User: The target is the PpiC domain of the chaperone SurA from Cupriavidus metallidurans: PTEFNVAQILVRVPEDASDAQKAQLKTKAEGLLKQVQGGADFAELAKANSEAPEASQGGSLGFREIGRLPAVFANAVVDLQPGAVVPEVLESANGFHVVKLVS

The starting antibody Fv, numbered sequentially along each chain, is: VH: QVQLQQSGAELVRPGTSVKVSCKASGYTFTNYYIEWIKQRPGQGLEWIGVINPGSGNANYNEKFRVKATLTADKSSSTAYMQLSSLTSDDSAVYFCAREDTDYWGQGTLVTVSA VL: DIVMTQAAPSVPVTPGESVSISCRSSKSIDYNFFGGDLFWFLQRPGQSPQVLIYRASTLRSGVPDRFSGSGSGTAFTLRISRVEAEDVGVYYCMQDDALVLTFGSGTRLEIK

Structure prediction before any mutation:
């Protein structure tokens, strides 16, 4: 299938963030990744922590064609198994992302 | 600082091909799609297509599917657009832009002279 | 698929006055984090386009706040209050559905 159900937790980085602020926010995102890797419920962490619009829905983006995902997400999820979390924090213009392939 | 640096102006004859480059710096090249846009003199902006530099996959505006070929070289952080079977209608400035459209290359003028 | 229409090819304005530039899409634009976005660009003569507004109404960092965007669905407006000489150029709307970019035809802002 050409569609992926992806969920995220976004730690937003302001456009004018200093290098120190950016490093601090990356550390926050890495902490969230460690919690998910340790068995924390991804949807509940997203509701509590994500700064993306879909946070209240557990971070779910719904099903999307691979080409409708940001390149960094597309590249990270294409070889993942359903249910797996991308093993590293991903960076975009909006900030740092913890990303899960739901199905 | 993010920068997209395009290759220089090209003066070419009809029926030939040209390859325009777009070298990215200041960010992780494979994290963002690269868009290509055409602008004929005195006219508006026309989307050509997009490439995922990580996978090499490209999608094209149907108008340009035969005309343009998009590629990317991860080792040099450079995206390329080749235009084939050139005609005077292909004379334009060609821009590359990063997927969030905050960053554009400076443009490459292609002039097809009979 | 999507057609972006800017009905006015040019808009004259007196310096210090306000102006609005309209854009319509042939399909409703579905805003989301990864796509379905509406941008406004300014292209000054001889330059690359620059982003003014994204997500229809969010001002890009460094752009003066006399620029504002509004609208939803199929109808969008860029407003420039207290127009200055440096605002001269062509304004484009653009939709981005994460795969395809579609530009409007452009509206030239001319100082009277």
């Amino acid at each position: 299938p050409t569609e992926f159900n992806v969920a995220q937790i976004l730690v937003r980085v302001p456009e004018d963030a200093s290098d120190a602020q950016k490093a601090q926010l990356k550390t926050k995102a890495e902490g969230l990744l460690k919690q998910v890797q340790g068995g924390a419920d991804f949807a509940e962490l997203a509701k509590a922590n994500s700064e993306a619009p879909e946070a209240s829905q557990g971070g779910s983006l719904g099903f999307r064609e691979i080409g409708r995902l940001p390149a960094v997400f597309a590249n990270a999820v294409v070889d993942l198994q359903p249910g797996a979390v991308v093993p590293e924090v991903l960076e975009s213009a909006n900030g740092f992302h913890v990303v899960k392939l739901v199905s | 600082q993010v920068q997209l640096q395009q290759s220089g102006a090209e003066l070419v004859r009809p029926g030939t091909s040209v390859k325009v480059s777009c070298k990215a710096s200041g960010y992780t090249f494979t994290n963002y799609y690269i868009e290509w846009i055409k602008q004929r003199p005195g006219q508006g902006l026309e989307w050509i297509g997009v490439i995922n530099p990580g996978s090499g996959n490209a999608n094209y505006n149907e108008k340009f599917r035969v005309k343009a070929t998009l590629t990317a070289d991860k080792s040099s952080s450079t995206a390329y657009m080749q235009l084939s079977s050139l005609t005077s209608d292909d004379s334009a400035v060609y821009f590359c832009a990063r997927e969030d459209t905050d960053y554009w290359g400076q443009g490459t003028l292609v002039t097809v002279s009979a | 698929d999507i057609v972006m229409t800017q009905a006015a090819p040019s808009v004259p304005v007196t310096p210090g006055e306000s102006v609005s530039i309209s854009c319509r899409s042939s399909k409703s634009i579905d805003y989301n984090f990864f796509g379905g976005d509406l941008f406004w660009f300014l292209q000054r003569p001889g330059q690359s386009p620059q982003v003014l507004i994204y997500r229809a109404s969010t001002l890009r960092s460094g752009v003066p706040d006399r620029f504002s965007g509004s609208g939803s669905g199929t109808a969008f407006t860029l407003r420039i209050s207290r127009v200055e000489a440096e605002d001269v150029g062509v304004y484009y709307c653009m939709q981005d559905d994460a795969l395809v970019l579609t530009f409007g035809s452009g509206t030239r802002l001319e100082i009277k």

Model: The structures and binding outcomes here are all predictions, with no experimental measurements behind them.

User: With H: and L: marking the antibody's heavy and light chains, and target residues unprefixed, what does L:L99K do?

Model: Predicted binding is improved, and this design becomes the parent for further substitutions. The CDR-L3 leucine only grazes G67 and R68, and lysine makes no lasting contact. Elsewhere, H:Y33 gains L69 and L:F33 gains L61, while L:F34 leaves P70, so the benefit may be indirect.

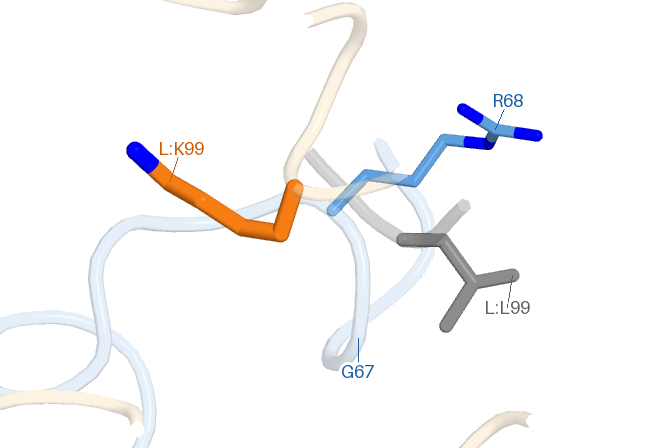
L:L99K near G67 and R68, with the old side chain gray, the new one orange and target residues blue. Throughout, dashed lines are the polar contacts of just the one model drawn; a bond that most other predictions lack is treated as absent in the text.

User: What about H:N31I+L:F34Y?

Model: Predicted affinity decreases sharply. In the parent, H:N31 rests on V72, and L:F34 lies against L61, R64 and L69. The variant cannot be placed reliably on the target, leaving it unclear whether the branched isoleucine, the added hydroxyl or both are responsible.

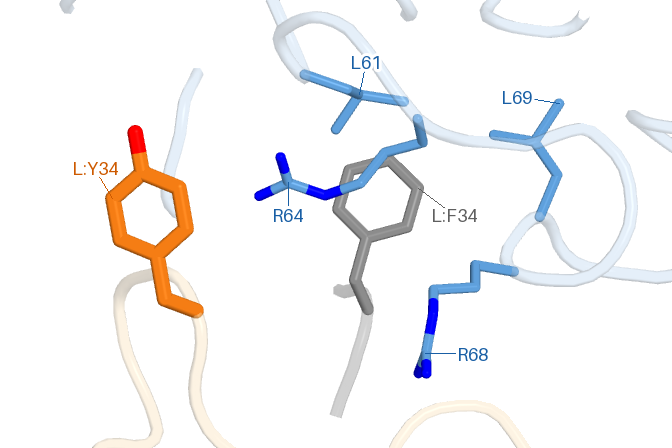
L:F34Y laid onto the parent's pose, beside L61, R64, R68 and L69.

User: How does H:N52A fare?

Model: It is expected to be a far weaker binder. The amide of H:N52 in CDR-H2 hydrogen-bonds to N75, which alanine's methyl group cannot do. No dependable pose emerges, but as this is the only substitution, that bond is plausibly an important anchor.

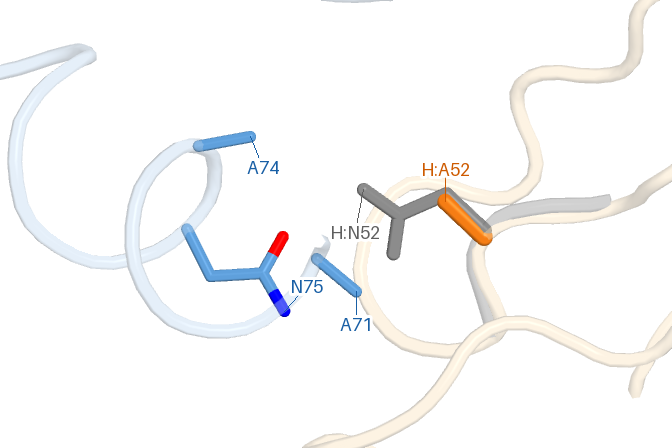
H:N52A superimposed on the parent's pose, with A71, A74 and N75.

User: And H:Y32R?

Model: The modelled interaction gets weaker. The CDR-H1 tyrosine sits against S92, whereas arginine only brushes A71, S92 and A93. These small, neutral residues offer no countercharge, which may explain the loss even though L:F34 picks up P70 and F73.

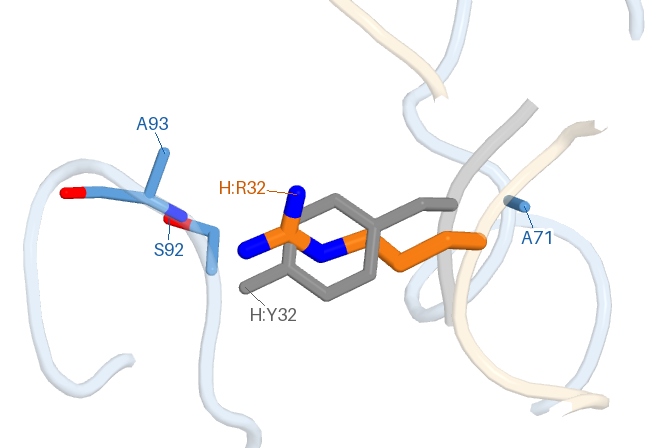
H:Y32R beside A71, S92 and A93.

User: What happens with H:E99N+H:D102G?

Model: Predicted binding is greatly reduced. Both CDR-H3 acids make only glancing contact in the parent, H:E99 with P70 and A71, and H:D102 with A93. Such light contacts do not explain the loss, and the variant's placement is uncertain. A change in the short loop's shape is one possibility.

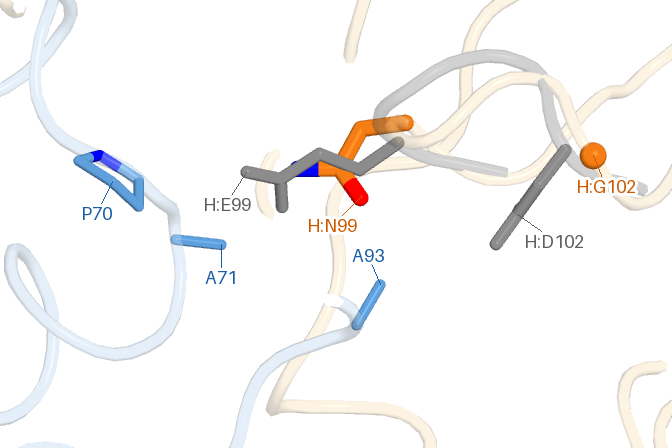
H:E99N+H:D102G overlaid on the parent's pose, near P70, A71 and A93.

User: What does H:N31Y+H:Y32M do?

Model: This pair is predicted to diminish binding severely. The original residues lie against V72 and S92, respectively, and their replacements yield no trustworthy pose. Adding a ring at one position while removing its neighbor's may spoil the fit of CDR-H1, though the effects cannot be separated.

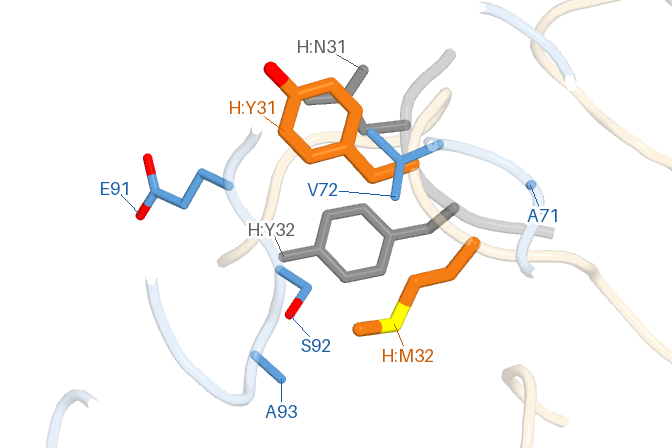
H:N31Y+H:Y32M with A71, V72, E91, S92 and A93.

User: How about L:G36N+L:A98E?

Model: Predicted affinity increases, and both substitutions carry forward. L:A98 simply leans on R68. Glutamate keeps that contact, adds a backbone hydrogen bond to R68 and reaches R64 to form a salt bridge. Nearby, L:K99 meets R68, L:F34 regains P70, and L:F33 trades L61 for N94. An acid beside two arginines is the likeliest explanation, since neither L:G36 nor L:N36 holds a target contact, but an effect of L:G36N on loop shape remains possible.

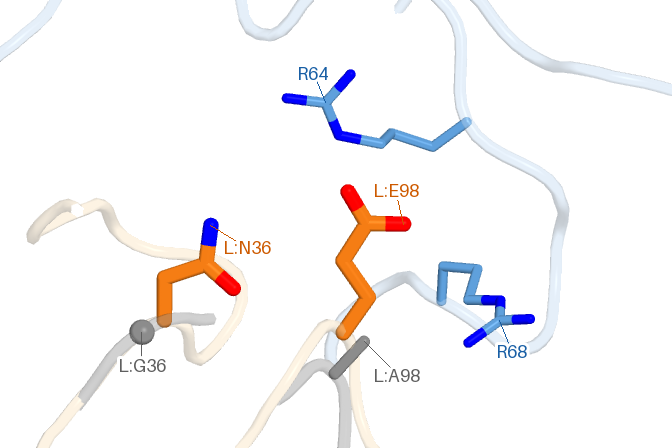
L:G36N+L:A98E with the target's R64 and R68.

User: What comes of H:D102R+L:N32E?

Model: The modelled interaction gets stronger, making this the new parent. Where aspartate hardly reaches A93, the longer H:R102 settles against it, and H:D100 now does too. Neither L:N32 nor L:E32 engages the target steadily in this comparison. A positive charge may suit the region around the acidic E15, although neither substitution is isolated here.

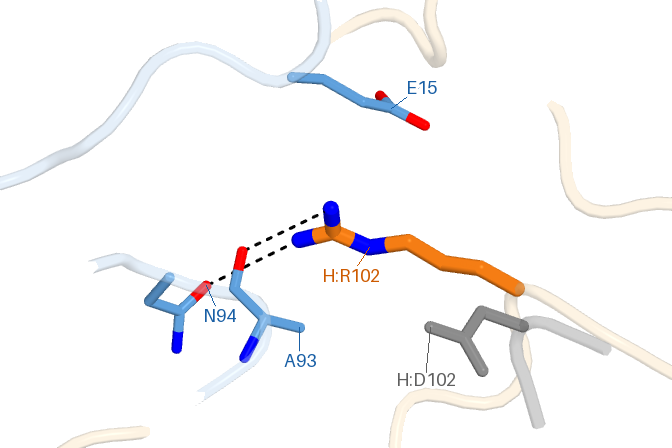
H:D102R near E15, A93 and N94.

User: And H:G54Y+L:S61I?

Model: This design is expected to be a stronger binder and takes over as parent. H:G54 only skims N75, while tyrosine supplies a ring to lie against it. In CDR-L2, isoleucine preserves serine's backbone hydrogen bond and packing with E15, and extends to D16. Both larger side chains cover more target surface, and either or both could account for the gain.

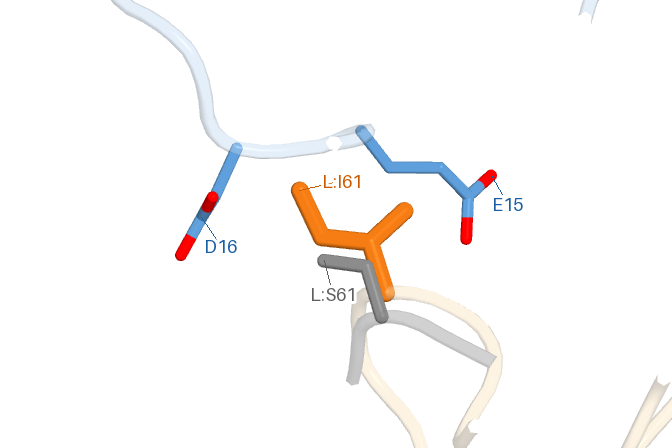
L:S61I alongside E15 and D16.

User: What is the effect of H:N59S+L:R55L?

Model: Predicted binding is essentially unchanged, so the parent stays. Serine gives up the faint contact of H:N59 with G67. L:R55 presses against R12 despite their shared positive charge, and leucine loses that contact. Relief from repulsion may offset the lost packing.

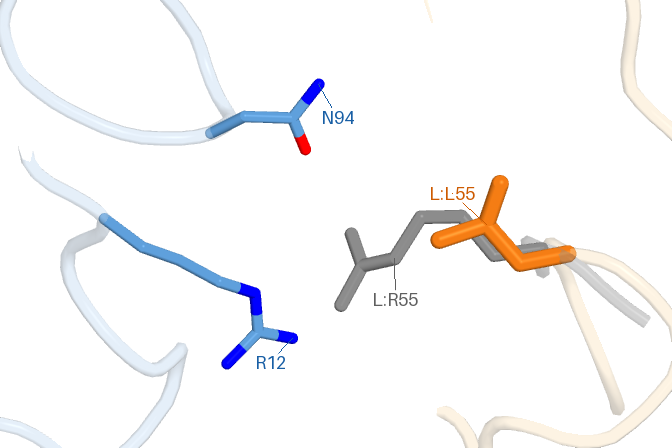
L:R55L near R12 and N94.

User: How does H:N31G+L:F34L compare?

Model: Predicted affinity holds about level, and neither substitution is kept. Glycine retains just a trace of contact with A71 and V72, in place of asparagine's packing against V72. L:F34 covers P70 and F73 in this parent, while leucine covers L61 and P70. This suggests that the hydrophobic patch accepts a nonpolar side chain without a ring.

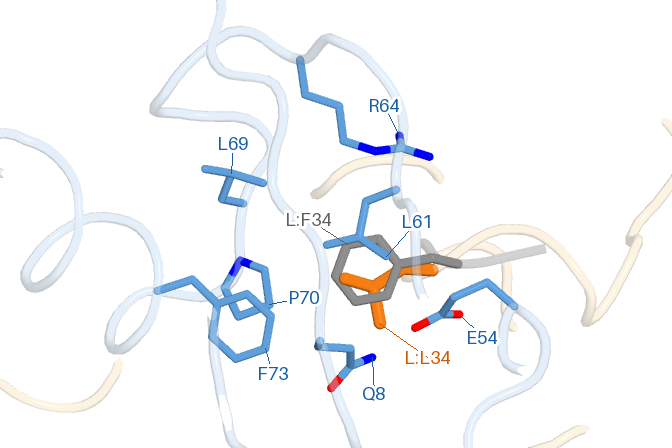
L:F34L amid Q8, E54, L61, R64, L69, P70 and F73.

User: What about H:R102E+L:F34D?

Model: Predicted binding is reduced. In the current parent, H:R102 forms a salt bridge with E15 and hydrogen-bonds to N94 and the backbone of A93. Glutamate loses these and puts a negative charge beside E15. L:D34 makes backbone hydrogen bonds to E54 and R64 and touches L61, but abandons P70 and F73 and sits near the like charge of E54. Repulsion at either site could contribute.

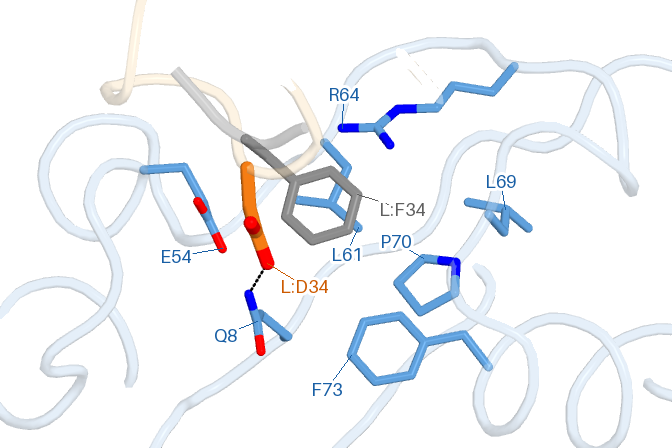
L:F34D with Q8, E54, L61, R64, L69, P70 and F73.

User: What does H:R102D+L:R60I give?

Model: The modelled interaction gets much weaker. Both arginines form salt bridges with E15, and neither replacement keeps a stable hold on the target. The antibody shifts, separating H:D100 from A93 and L:K99 from P70, and breaking the bridge between L:E98 and R64. Removing both positive partners of E15 probably unsettles the wider interface.

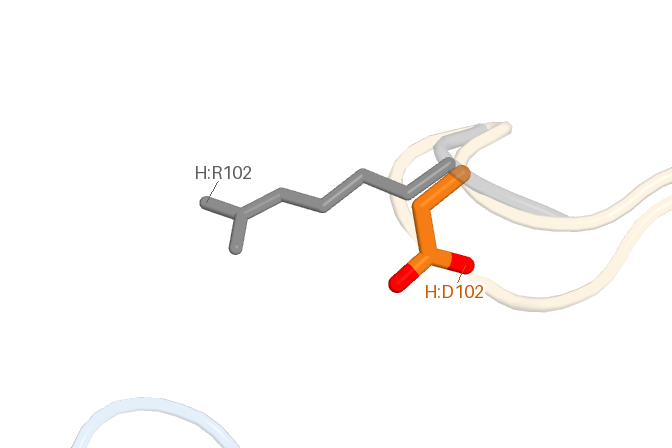
H:R102D with the parent laid onto the new pose and no target residue close enough to draw.

User: And L:R55E+L:R60A?

Model: There is little change in predicted binding, and the parent is retained. L:E55 turns the like-charge pairing with R12 into a salt bridge and hydrogen-bonds to N94, while L:Y31 gains contact with P53. Alanine, however, forfeits the bridge from L:R60 to E15. One ion pair may be compensating for the other.

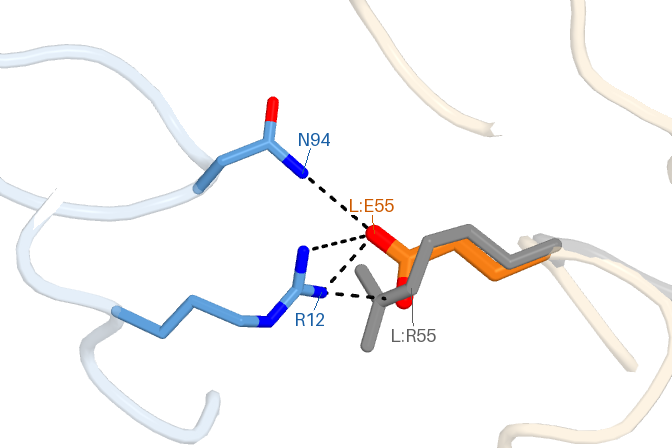
L:R55E beside R12 and N94.

User: How does H:Y33M+L:R60D turn out?

Model: Predicted affinity decreases. H:Y33 hydrogen-bonds to the backbone of L69 and lies across L69, P70 and A71. Methionine lacks that bond and touches G67 and A71, while L:D60 loses the bridge to E15. The pose moves, giving H:E35 a salt bridge with R68 and bringing H:V50 and H:N59 to G67. These gains apparently fall short, as H:R102 and L:Y54 also lose their bonds to E15 and H:D100 leaves A93.

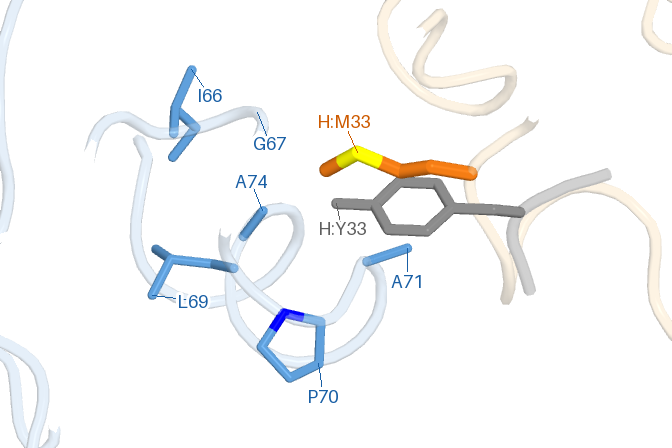
H:Y33M among I66, G67, L69, P70, A71 and A74.

User: What happens with H:E99L+L:E32N?

Model: The design is expected to be a much weaker binder. In this parent H:E99 hydrogen-bonds to the backbone of A71, whereas leucine has no persistent contact. L:E32 rests on P53, but asparagine merely grazes R64. As the antibody repositions, L:R55 bonds to N94 and L:D97 pairs with R68, while L:E98 loses its bridge to R64 and L:K99 leaves P70. Losing the bond to A71 is a plausible cause, though L:E32N may share responsibility.

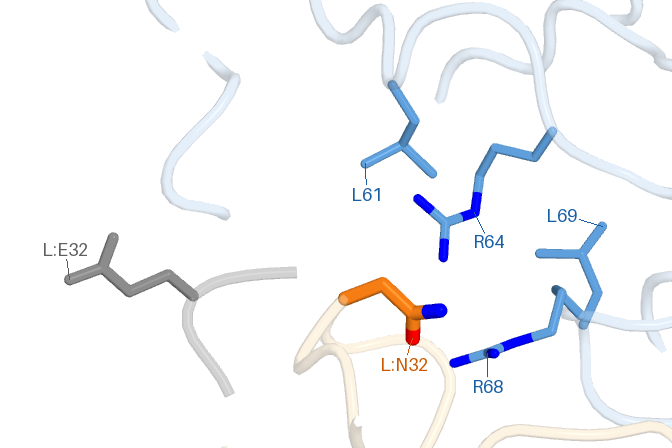
L:E32N with the parent laid onto the new pose, near L61, R64, R68 and L69.

User: What about H:Y32F?

Model: The modelled interaction stays about as strong, and the substitution is not adopted. Tyrosine only brushes A71, S92 and A93 in this parent, and phenylalanine similarly skims A71 and A93. Elsewhere, L:R55 gains a hydrogen bond to N94. The tyrosine hydroxyl appears dispensable here.

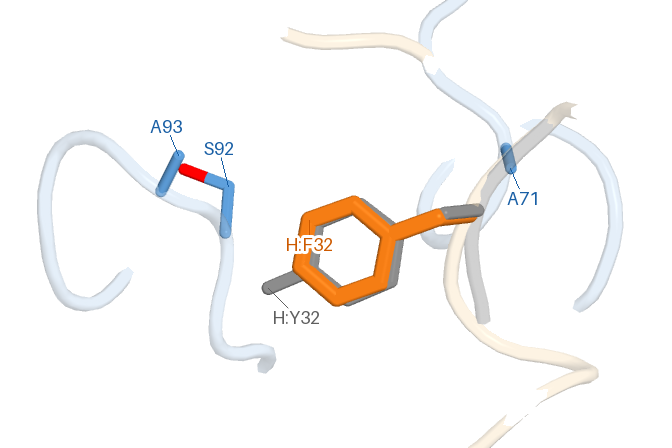
H:Y32F next to A71, S92 and A93.

User: Which design is best overall?

Model: The design carrying H:G54Y+H:D102R+L:N32E+L:G36N+L:S61I+L:A98E+L:L99K has a confidently modelled interface, and its predicted binding is greatly improved over the start. Its sequence is: VH: QVQLQQSGAELVRPGTSVKVSCKASGYTFTNYYIEWIKQRPGQGLEWIGVINPYSGNANYNEKFRVKATLTADKSSSTAYMQLSSLTSDDSAVYFCAREDTRYWGQGTLVTVSA VL: DIVMTQAAPSVPVTPGESVSISCRSSKSIDYEFFGNDLFWFLQRPGQSPQVLIYRASTLRIGVPDRFSGSGSGTAFTLRISRVEAEDVGVYYCMQDDEKVLTFGSGTRLEIK

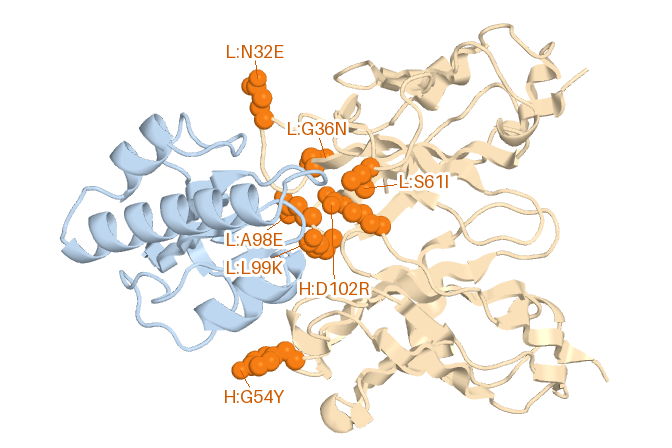
The whole final complex, with the target pale blue, the antibody pale orange and side chains that differ from the start as orange spheres.

User: What does this target want from a binder?

Model: The predictions favor complementary charges at two sites. The acidic E15 takes positive partners at H:R102 and L:R60, supported by a hydrogen bond from the framework residue L:Y54 and packing from L:I61. The basic R64 and R68 suit an acid at L:E98, with L:K99 lying alongside on R68, L69 and P70.

Along the stretch from L69 to N75, they favor close packing combined with hydrogen bonds. H:Y33 supplies both, the polar H:E99 bonds to the A71 backbone, and N75 is held by the H:N52 amide, the H:T30 backbone and the H:Y54 ring. The position of L:F34 suits a nonpolar side chain, either phenylalanine or leucine.

There appears to be latitude at H:N59 and L:R55, and for phenylalanine at H:Y32. The clearest substitutions to avoid are H:N52A and H:Y32R, each predicted to diminish binding alone. Less certainly, because the evidence comes from pairs, the predictions disfavor stripping E15 of its positive partners, placing acids near E15 or E54, adding bulk at H:N31, and replacing H:Y33 or H:E99.